An arginine on a strand of the target, flanked in the fold by a serine-rich loop, was the most distinctive residue of this site. The target was an LpdD-like chaperone-like domain-containing protein from Bacillota, and the binder was a 66-residue minibinder.

Target sequence: MKYSKTIAGITIEICEKAIGEDLVLTLSGGEKPHIGCVVQAVPRPSLSGDGTISVTSSVINLTGHKDEFLCRRLAENRCRETGKVVVCTGGVHMDHITGEQIEELLKNIDRMMTE

Starting binder: DNDFELVYILIEDGYLFHFVVVDGILYVRIFSLKTGKLLEFKEIKISSEKQAYKIMDKFIKKYLNQ

Predicted starting complex, target first:
């Protein structure tokens, strides 16, 4: 499945593929798409014991903290929504990206996969 | 927050940054990839994900902000 949206003036593309019961996501966007991180999100019962799903995340990061936040946000939220193991890799690159653009990306990227 | 669990690996500029968060403790291990030498070995109590990332960023900047 492929999702595409422009957020904060940046076009973001997410592709989702199933591998058995697990999901692989690719995240790309911006002027110079690249792979900046790999995130694996694994579901587990919350330590609070309230029956909700929590996530244990593993991150391999190459370039920037902002890129892994996006991949991590996607992988963790999709893991929480589906109860499946999720791997997300990729990144978003824009020269001179502002803190406000990053914050808007983080707020809105979750909703890309609900449409 | 004891429910926050993370394994975080960053390899950059000849360093391996290895962070683990479990049970409200941030475990810091940093290695030189040129020598294999352990440069940091810390266990730091944390109260939130935000605090953990602030501490991690400080360690990363210590070695990469040159």
């Amino acid at each position: 499945m492929k999702y595409s949206k422009t957020i904060a003036g940046i076009t973001i593309e997410i592709c989702e593929k199933a591998i058995g019961e697990d999901l692989v996501l690719t995240l790309s966007g911006g002027e110079k798409p690249h792979i900046g991180c790999v995130v694996q999100a694994v579901p587990r019962p919350s330590l609070s014991g309230d029956g909700t799903i929590s996530v244990t995340s593993s991150v391999i990061n190459l370039t920037g903290h902002k890129d892994e936040f996006l991949c991590r946000r996607l992988a963790e939220n999709r893991c929480r929504e589906t109860g499946k193991v999720v791997v997300c890799t990729g990144g978003v690159h824009m020269d001179h990206i502002t803190g406000e653009q990053i914050e808007e990306l983080l707020k809105n990227i979750d909703r890309m996969m609900t449409e | 927050d004891n429910d926050f669990e993370l394994v975080y690996i960053l390899i950059e500029d000849g360093y391996l940054f290895h962070f683990v968060v479990v049970d409200g403790i941030l475990y810091v291990r940093i290695f030189s990839l040129k020598t294999g030498k352990l440069l940091e070995f810390k266990e730091i109590k944390i109260s939130s994900e935000k605090q953990a990332y602030k501490i991690m960023d400080k360690f990363i900047k210590k070695y990469l902000n040159q």

All structures and outcomes here came from computer prediction, and none from an assay.

In the starting model, the binder's first strand paired with target S57, V59 and N61. Binder D3 and E5 both formed salt bridges with the arginine, R44, while E49 and Y53 on the binder's first helix reached target R72. Each step made substitutions in the parent sequence, meaning the best design up to that point.

## Step 1: D3T

By the model's reckoning, the D3T variant was a weaker binder than the parent sequence, and it was set aside. D3, in a loop near the binder's N terminus, had combined its salt bridge with hydrogen bonds to target S46, S54 and the L47 backbone. The variant could not be placed reliably on the target. Threonine is uncharged and branches close to the backbone, so it probably could not serve all these partners.

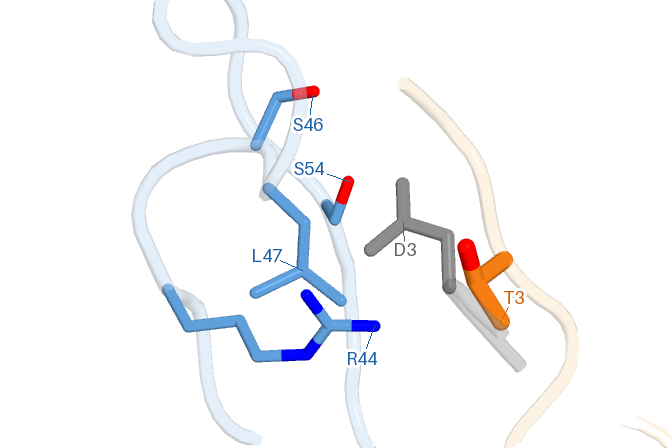
D3T is shown with target R44, S46, L47 and S54, with the old side chain in gray, the new one in orange and the target's residues in blue. In every panel, a dashed line is a polar contact in that particular model; the text counts only contacts that most of the models share.

## Step 2: E12D

Applied to the parent sequence, E12D was predicted to be binding-neutral and was not kept. E12, on the binder's first strand, had only grazed target L62 and T63, and the shorter aspartate made no lasting contact. A backbone hydrogen bond appeared between binder E5 and target S57 without evident benefit.

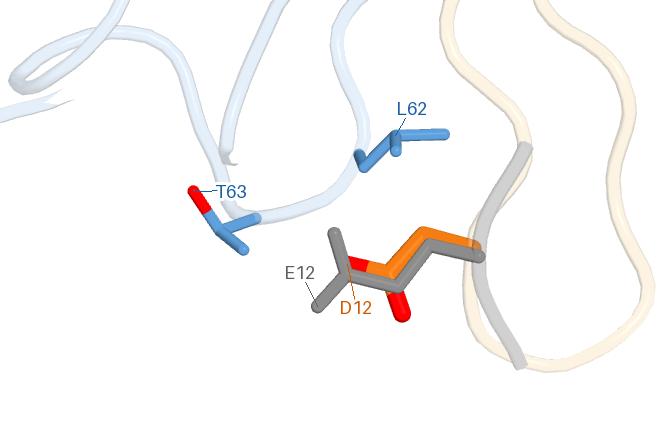
E12D is shown with target L62 and T63.

## Step 3: D23L

Per the model, D23L probably enhanced recognition of the target, and the variant became the parent sequence. The aspartate in this binder loop had no regular partner, whereas leucine brushed target L47, a more natural neighbor for a nonpolar side chain. Binder E5 again gained the backbone bond to target S57, but binder I9 and L10 lost their packing against target I60 and L62. These mixed changes did not clearly explain the gain.

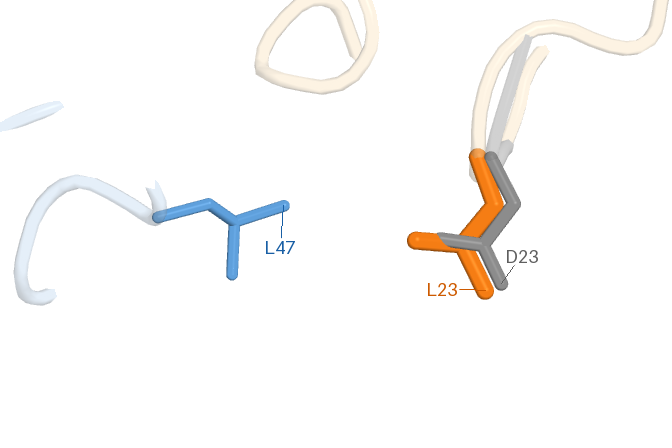
D23L is shown with target L47.

## Step 4: D3E and E12T

The variant with D3E and E12T was computed to bind more strongly than the parent sequence, and both substitutions were carried forward. Glutamate preserved the aspartate's network, lay against target S46 and reached the backbone of target S48 with another hydrogen bond. T12 gave up a faint contact with target L62, and binder Y8 gained a hydrogen bond to target E68. The longer acid may have helped, but neither substitution was tested alone.

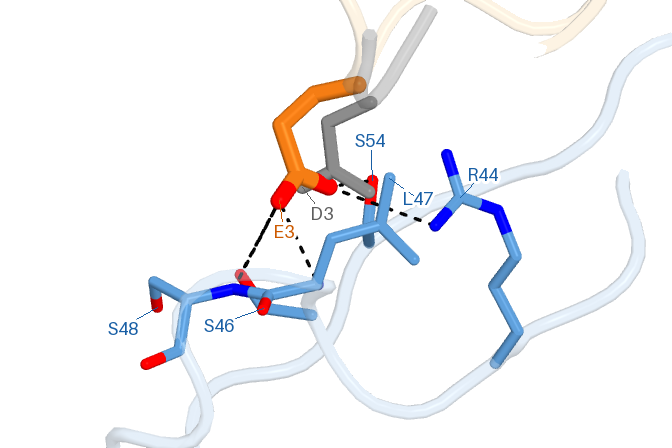
D3E is shown with target R44, S46, L47, S48 and S54.

## Step 5: E3D and E5H

Together, E3D and E5H disfavored binding in the prediction, and the parent sequence stood. D3 kept its salt bridge but lacked the bonds to target S48 and S54. H5, on the first strand, still paired through its backbone and hydrogen-bonded to target R44, but lost the glutamate's salt bridge and its bond to target T56. A mostly neutral histidine plausibly complemented the arginine less well, although either substitution could have contributed.

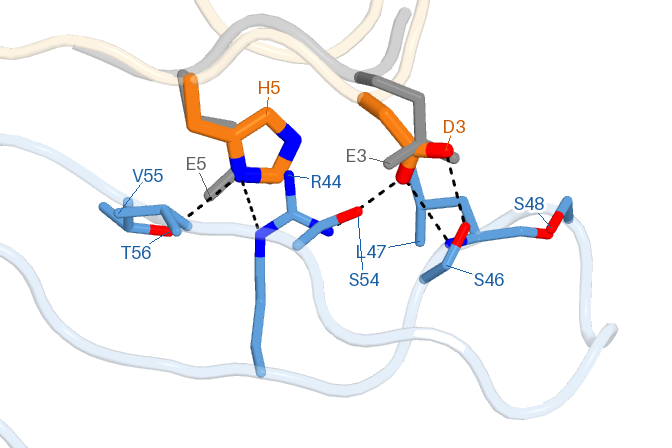
E3D and E5H are shown with target R44, S46, L47, S48, S54, V55 and T56.

## Step 6: E3D and V7N

The model suggested that E3D with V7N left recognition of the target intact, and the pair was not adopted. This time D3 retained every partner of the glutamate except target S48. N7 matched valine's backbone bonds to target S57 and V59 and its contact with S58. Strand pairing uses main-chain atoms, which may explain why a polar side chain was tolerated there.

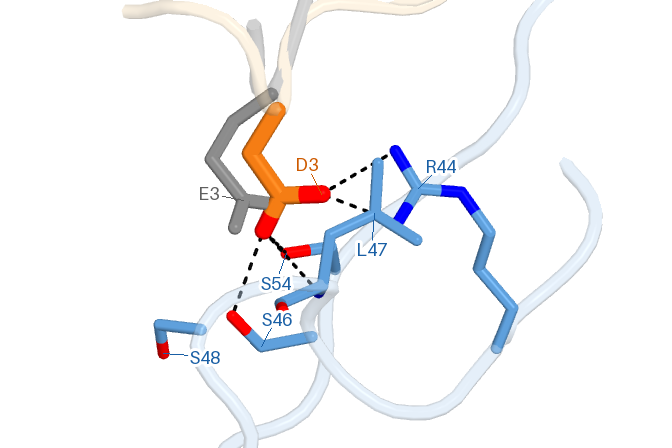
E3D is shown with target R44, S46, L47, S48 and S54.

## Step 7: E3Q

By the model's reckoning, the E3Q variant was a far weaker binder than the parent sequence, and it was dropped. The glutamate had engaged target R44 and the adjoining loop, but with glutamine no dependable binding mode emerged. The two side chains are nearly the same shape, so this single substitution pointed to the negatively charged carboxylate as the important feature.

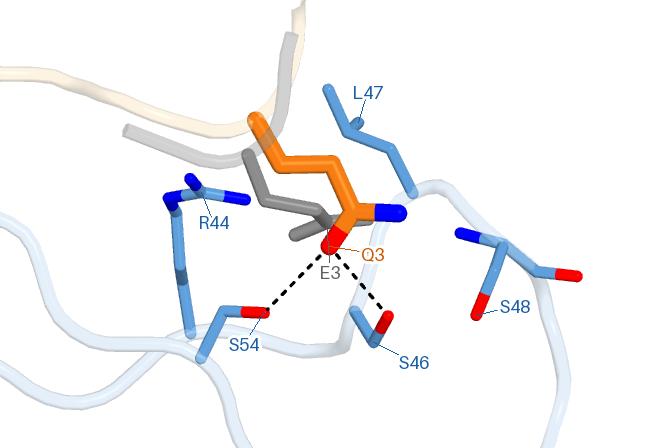
E3Q is shown with target R44, S46, L47, S48 and S54.

## Step 8: E3F

Applied to the parent sequence, E3F was predicted to disfavor binding heavily, and E3 stayed. The binder's position on the target again became uncertain. An aromatic ring can stack against arginine or leucine, but it could not replace the salt bridge or accept hydrogen bonds from the target's serines as the acid had.

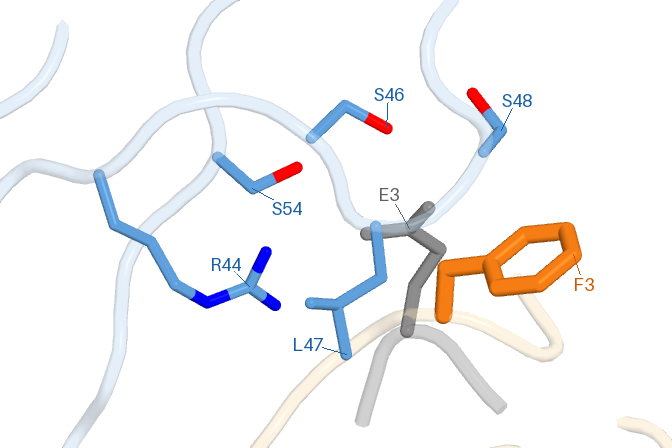
E3F is shown with target R44, S46, L47, S48 and S54.

## Step 9: F4M and L10E

Per the model, F4M with L10E probably enhanced recognition, and both entered the parent sequence. In the binder's N-terminal loop, F4 had skimmed target R44 and R72, and M4 skimmed only R44. On the first strand, L10 had rested against target N61, whereas E10 made only light contact with N61 and T63. Binder Y53 settled against target R72, but binder Y8 lost its bond to target E68, and binder E49 approached the like-charged target E76. Glutamate may have suited a polar edge better than leucine, but the contacts offered no clear explanation.

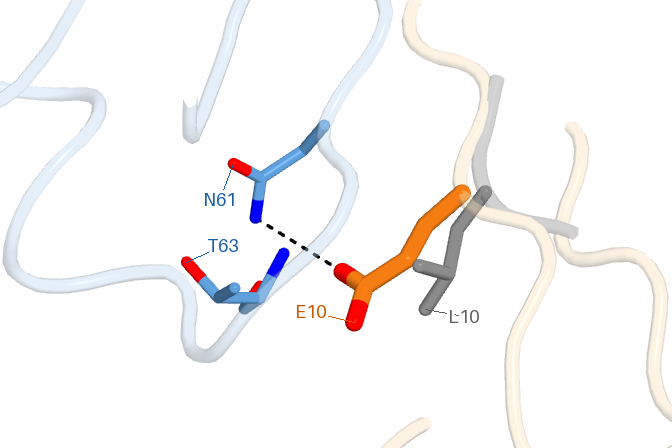
L10E is shown with target N61 and T63.

## Step 10: E5N and D57E

The variant with E5N and D57E was computed to be a weaker binder than the parent sequence and was discarded. N5 still bonded to target T56 and S57 but, shorter and uncharged, lost target R44 altogether. On the binder's helix, D57 had hydrogen-bonded to target H65, and the longer glutamate did not hold that contact. Each substitution removed a polar interaction, so the cost could not be assigned to one.

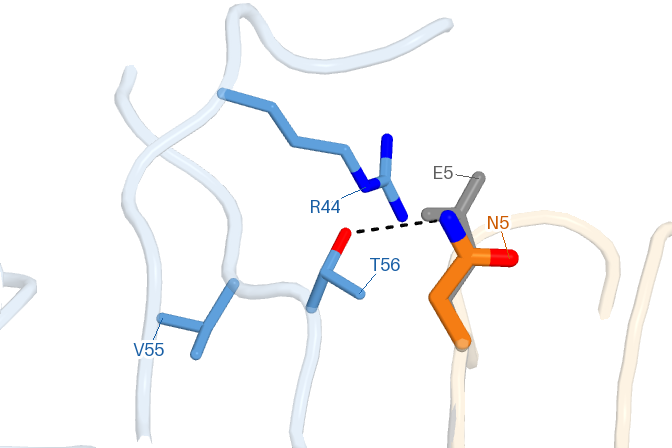
E5N is shown with target R44, V55 and T56.

## Step 11: E10P and Y53L

Combined, E10P and Y53L strongly disfavored predicted binding, and neither was retained. Helix residue Y53 had lain against target R72 and hydrogen-bonded to it, whereas leucine, with no hydroxyl, scarcely reached it. P10 remained in light contact with target N61, but proline lacks a backbone NH and may have strained the strand. New contacts from binder I11 to target I60 and N61 did not compensate.

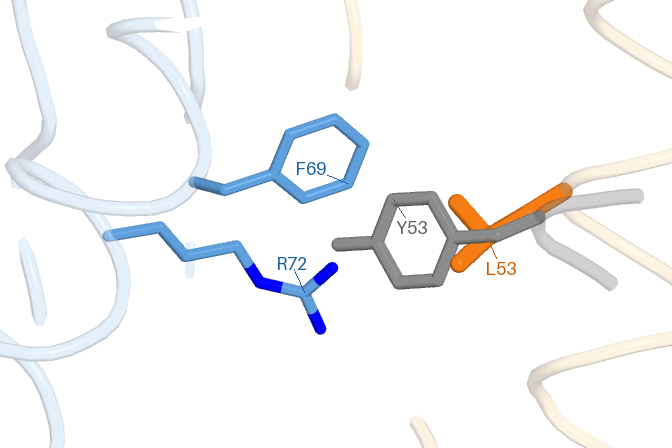
Y53L is shown with target F69 and R72.

## Step 12: L6F and L23F

Per the model, L6F with L23F probably impaired recognition severely, and both leucines stayed. F6, on the first strand, kept its contact with target S57 and added R72, while F23 lost touch with target L47. Binder E5 and Y53 no longer lay closely against target R44 and R72, respectively. The added bulk may have disturbed these neighbors, though which ring mattered was unresolved.

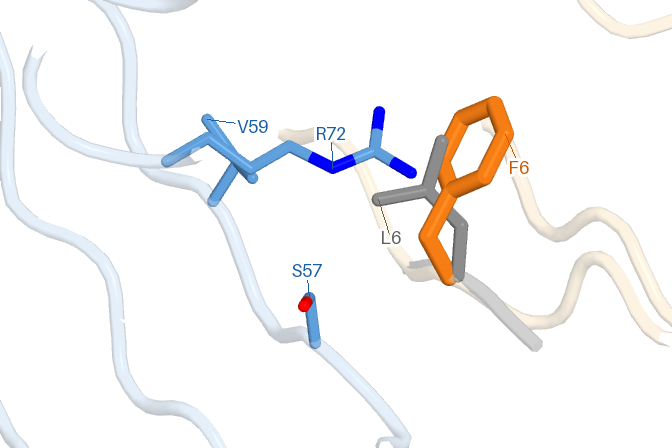
L6F is shown with target S57, V59 and R72.

## Step 13: E3D and L16I

By the model's reckoning, the variant with E3D and L16I was a much stronger binder, and it became the parent sequence. D3 restored the starting network, without the bond to target S48. Position 16, on the binder's second strand, had no sustained target contact as either residue. Binder Y8 and Y53 now both met target H65, and Y53 shifted its packing from target R72 to E68. Binder E49 also moved clear of target E76. Isoleucine may have adjusted how the helix sat on the binder's sheet, but that was an inference, since L16I was never tested alone.

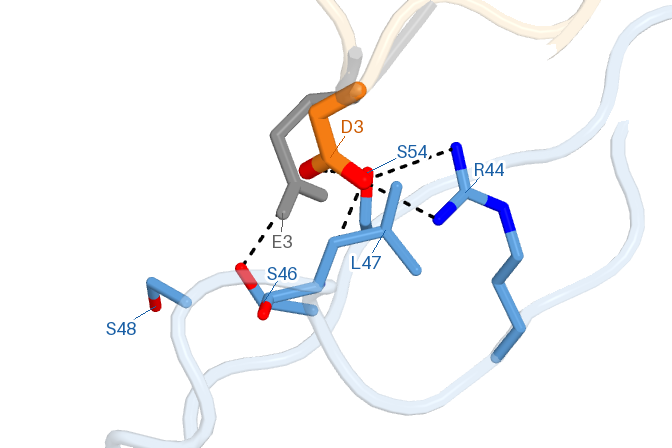
E3D is shown with target R44, S46, L47, S48 and S54.

## Step 14: D3Y and E10L

Applied to the new parent sequence, D3Y with E10L sharply disfavored computed binding and was rejected. D3 had bridged to target R44, and E10 had come to rest against target L62, but the variant had no trustworthy placement. Earlier designs had docked with leucine at position 10, making the loss of the acid at position 3 the likelier cause.

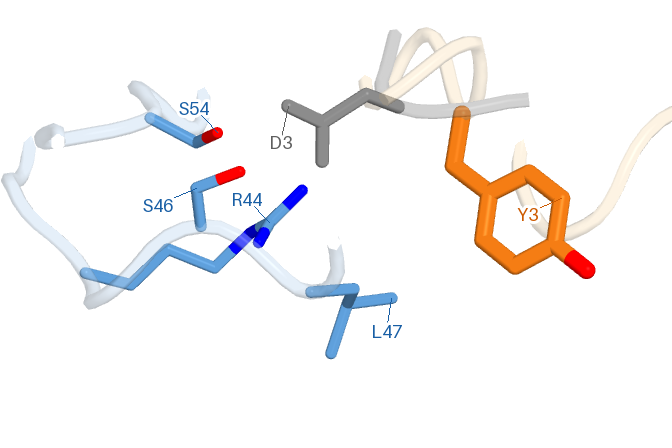
D3Y is shown with target R44, S46, L47 and S54.

## Step 15: D3Y and E10W

The model indicated that D3Y with E10W greatly impaired recognition, and the parent sequence was unchanged. Again the complex was too uncertain to yield contacts. Tryptophan might have crowded the region around target L62, but D3Y was common to both steps and obscured any preference at position 10.

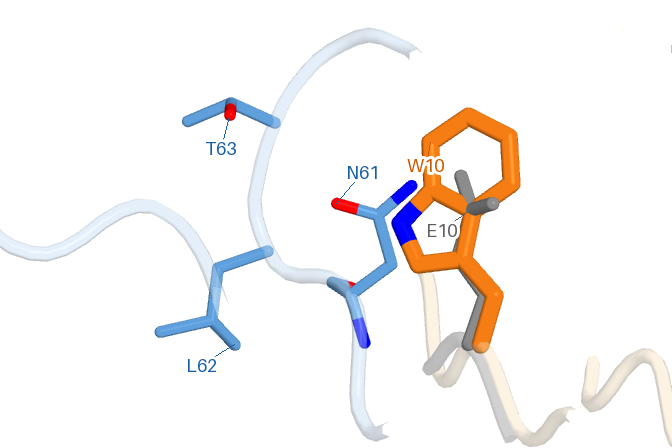
E10W is shown with target N61, L62 and T63.

## Step 16: M4Y and E5K

The variant with M4Y and E5K was predicted to be a far weaker binder and was not taken further. M4 had only glanced off target R44, whereas E5 had formed a salt bridge with it and a hydrogen bond with target T56. No reliable complex remained. Lysine presumably replaced attraction with repulsion, although a contribution from the tyrosine could not be excluded.

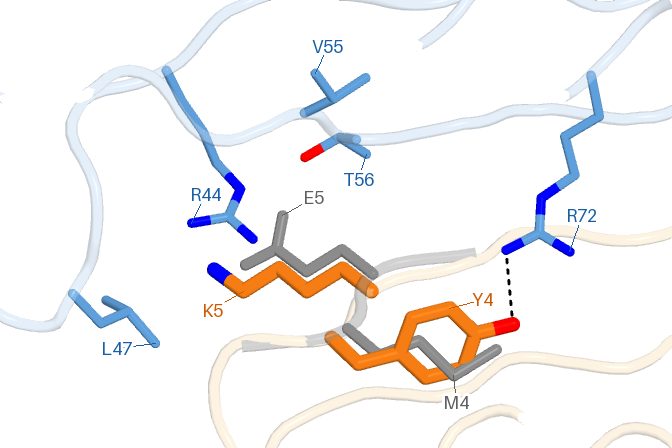
E5K and M4Y are shown with target R44, L47, V55, T56 and R72.

## Step 17: D3N and V7I

In the prediction, D3N with V7I markedly disfavored binding, and both were left behind. N3 kept hydrogen bonds to target R44, S46 and L47 but lost the salt bridge and the bond to target S54. I7 reproduced valine's contacts, while binder Y8 and Y53 withdrew from target H65. The missing charge was the more plausible cause, in line with E3Q.

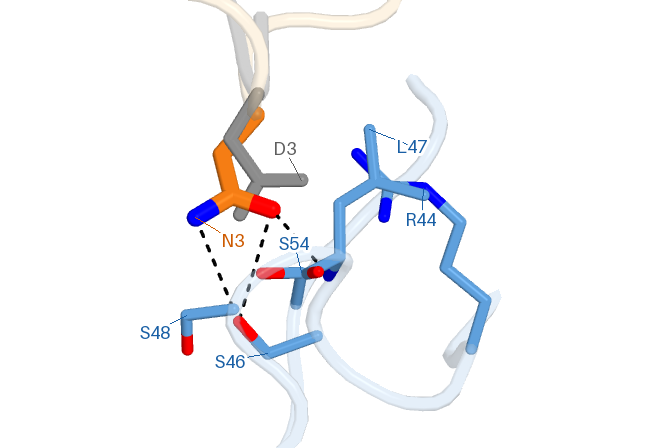
D3N is shown with target R44, S46, L47, S48 and S54.

## Step 18: D3Q and L23A

Per the model, D3Q with L23A probably impaired recognition by a wide margin, and the parent sequence stood. Q3 bonded to target R44, S46 and S54 but lacked the salt bridge and the bond to the L47 backbone. A23 was too short to reach target L47. Contacts from binder V7, E10 and D57 to target S58, L62 and H65 also weakened. Hydrogen bonds again seemed a poor replacement for charge, though the alanine may have added to the loss.

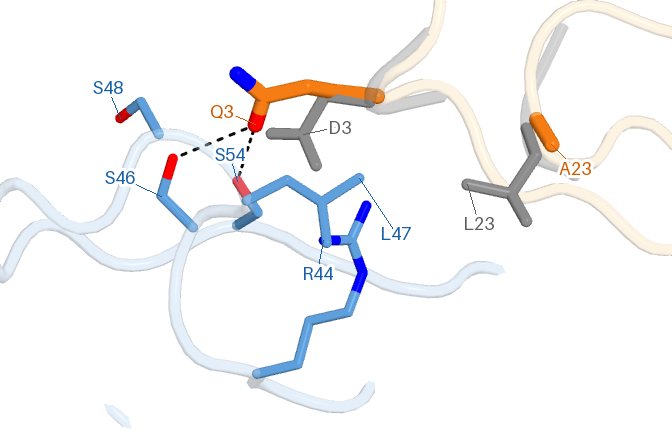
D3Q and L23A are shown with target R44, S46, L47, S48 and S54.

## The final design

The best design came from step 13. It carried F4M, L10E, E12T, L16I and D23L, with position 3 back at aspartate. It was modelled with a confident interface and predicted to bind far better than the starting binder.

Final binder: DNDMELVYIEITDGYIFHFVVVLGILYVRIFSLKTGKLLEFKEIKISSEKQAYKIMDKFIKKYLNQ

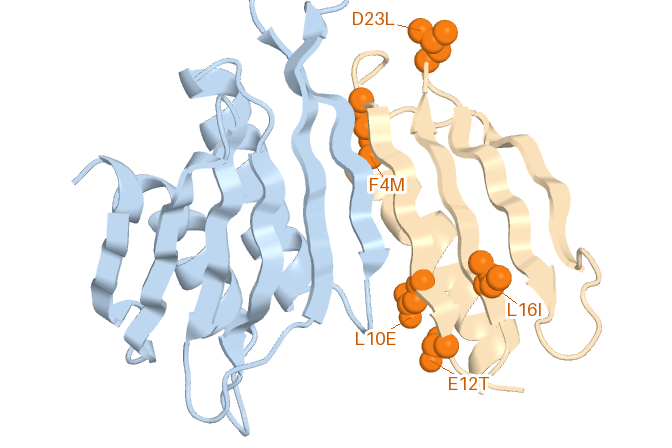
The final complex is shown with the target in pale blue, the binder in pale orange and the side chains that differ from the start as orange spheres.

## What the target wanted

Above all, the predictions favored two acids facing target R44. Binder position 3 needed aspartate or glutamate, which also bonded to target S46, S54 and the L47 backbone, and every uncharged replacement fared worse. Position 5 did best as glutamate, bridging to R44 and bonding to target T56, although its alternatives were only tested alongside other substitutions.

Binder positions 5, 7 and 9 supplied backbone pairing with target S57, V59 and N61, and position 7 appeared to tolerate a polar side chain. In the best model, binder Y8, Y53 and D57 gathered around target H65, with the tyrosines also meeting E68, while Y53 and binder E49 held target R72. Leucine at binder position 23 was favored on its own, and M4, E10, T12 and I16 only in combinations.

The clearest things to avoid were a neutral residue at position 3 and, less directly shown, a neutral or positive one at position 5. The predictions also argued against phenylalanines at 6 and 23 together, and against proline at 10 combined with the loss of Y53.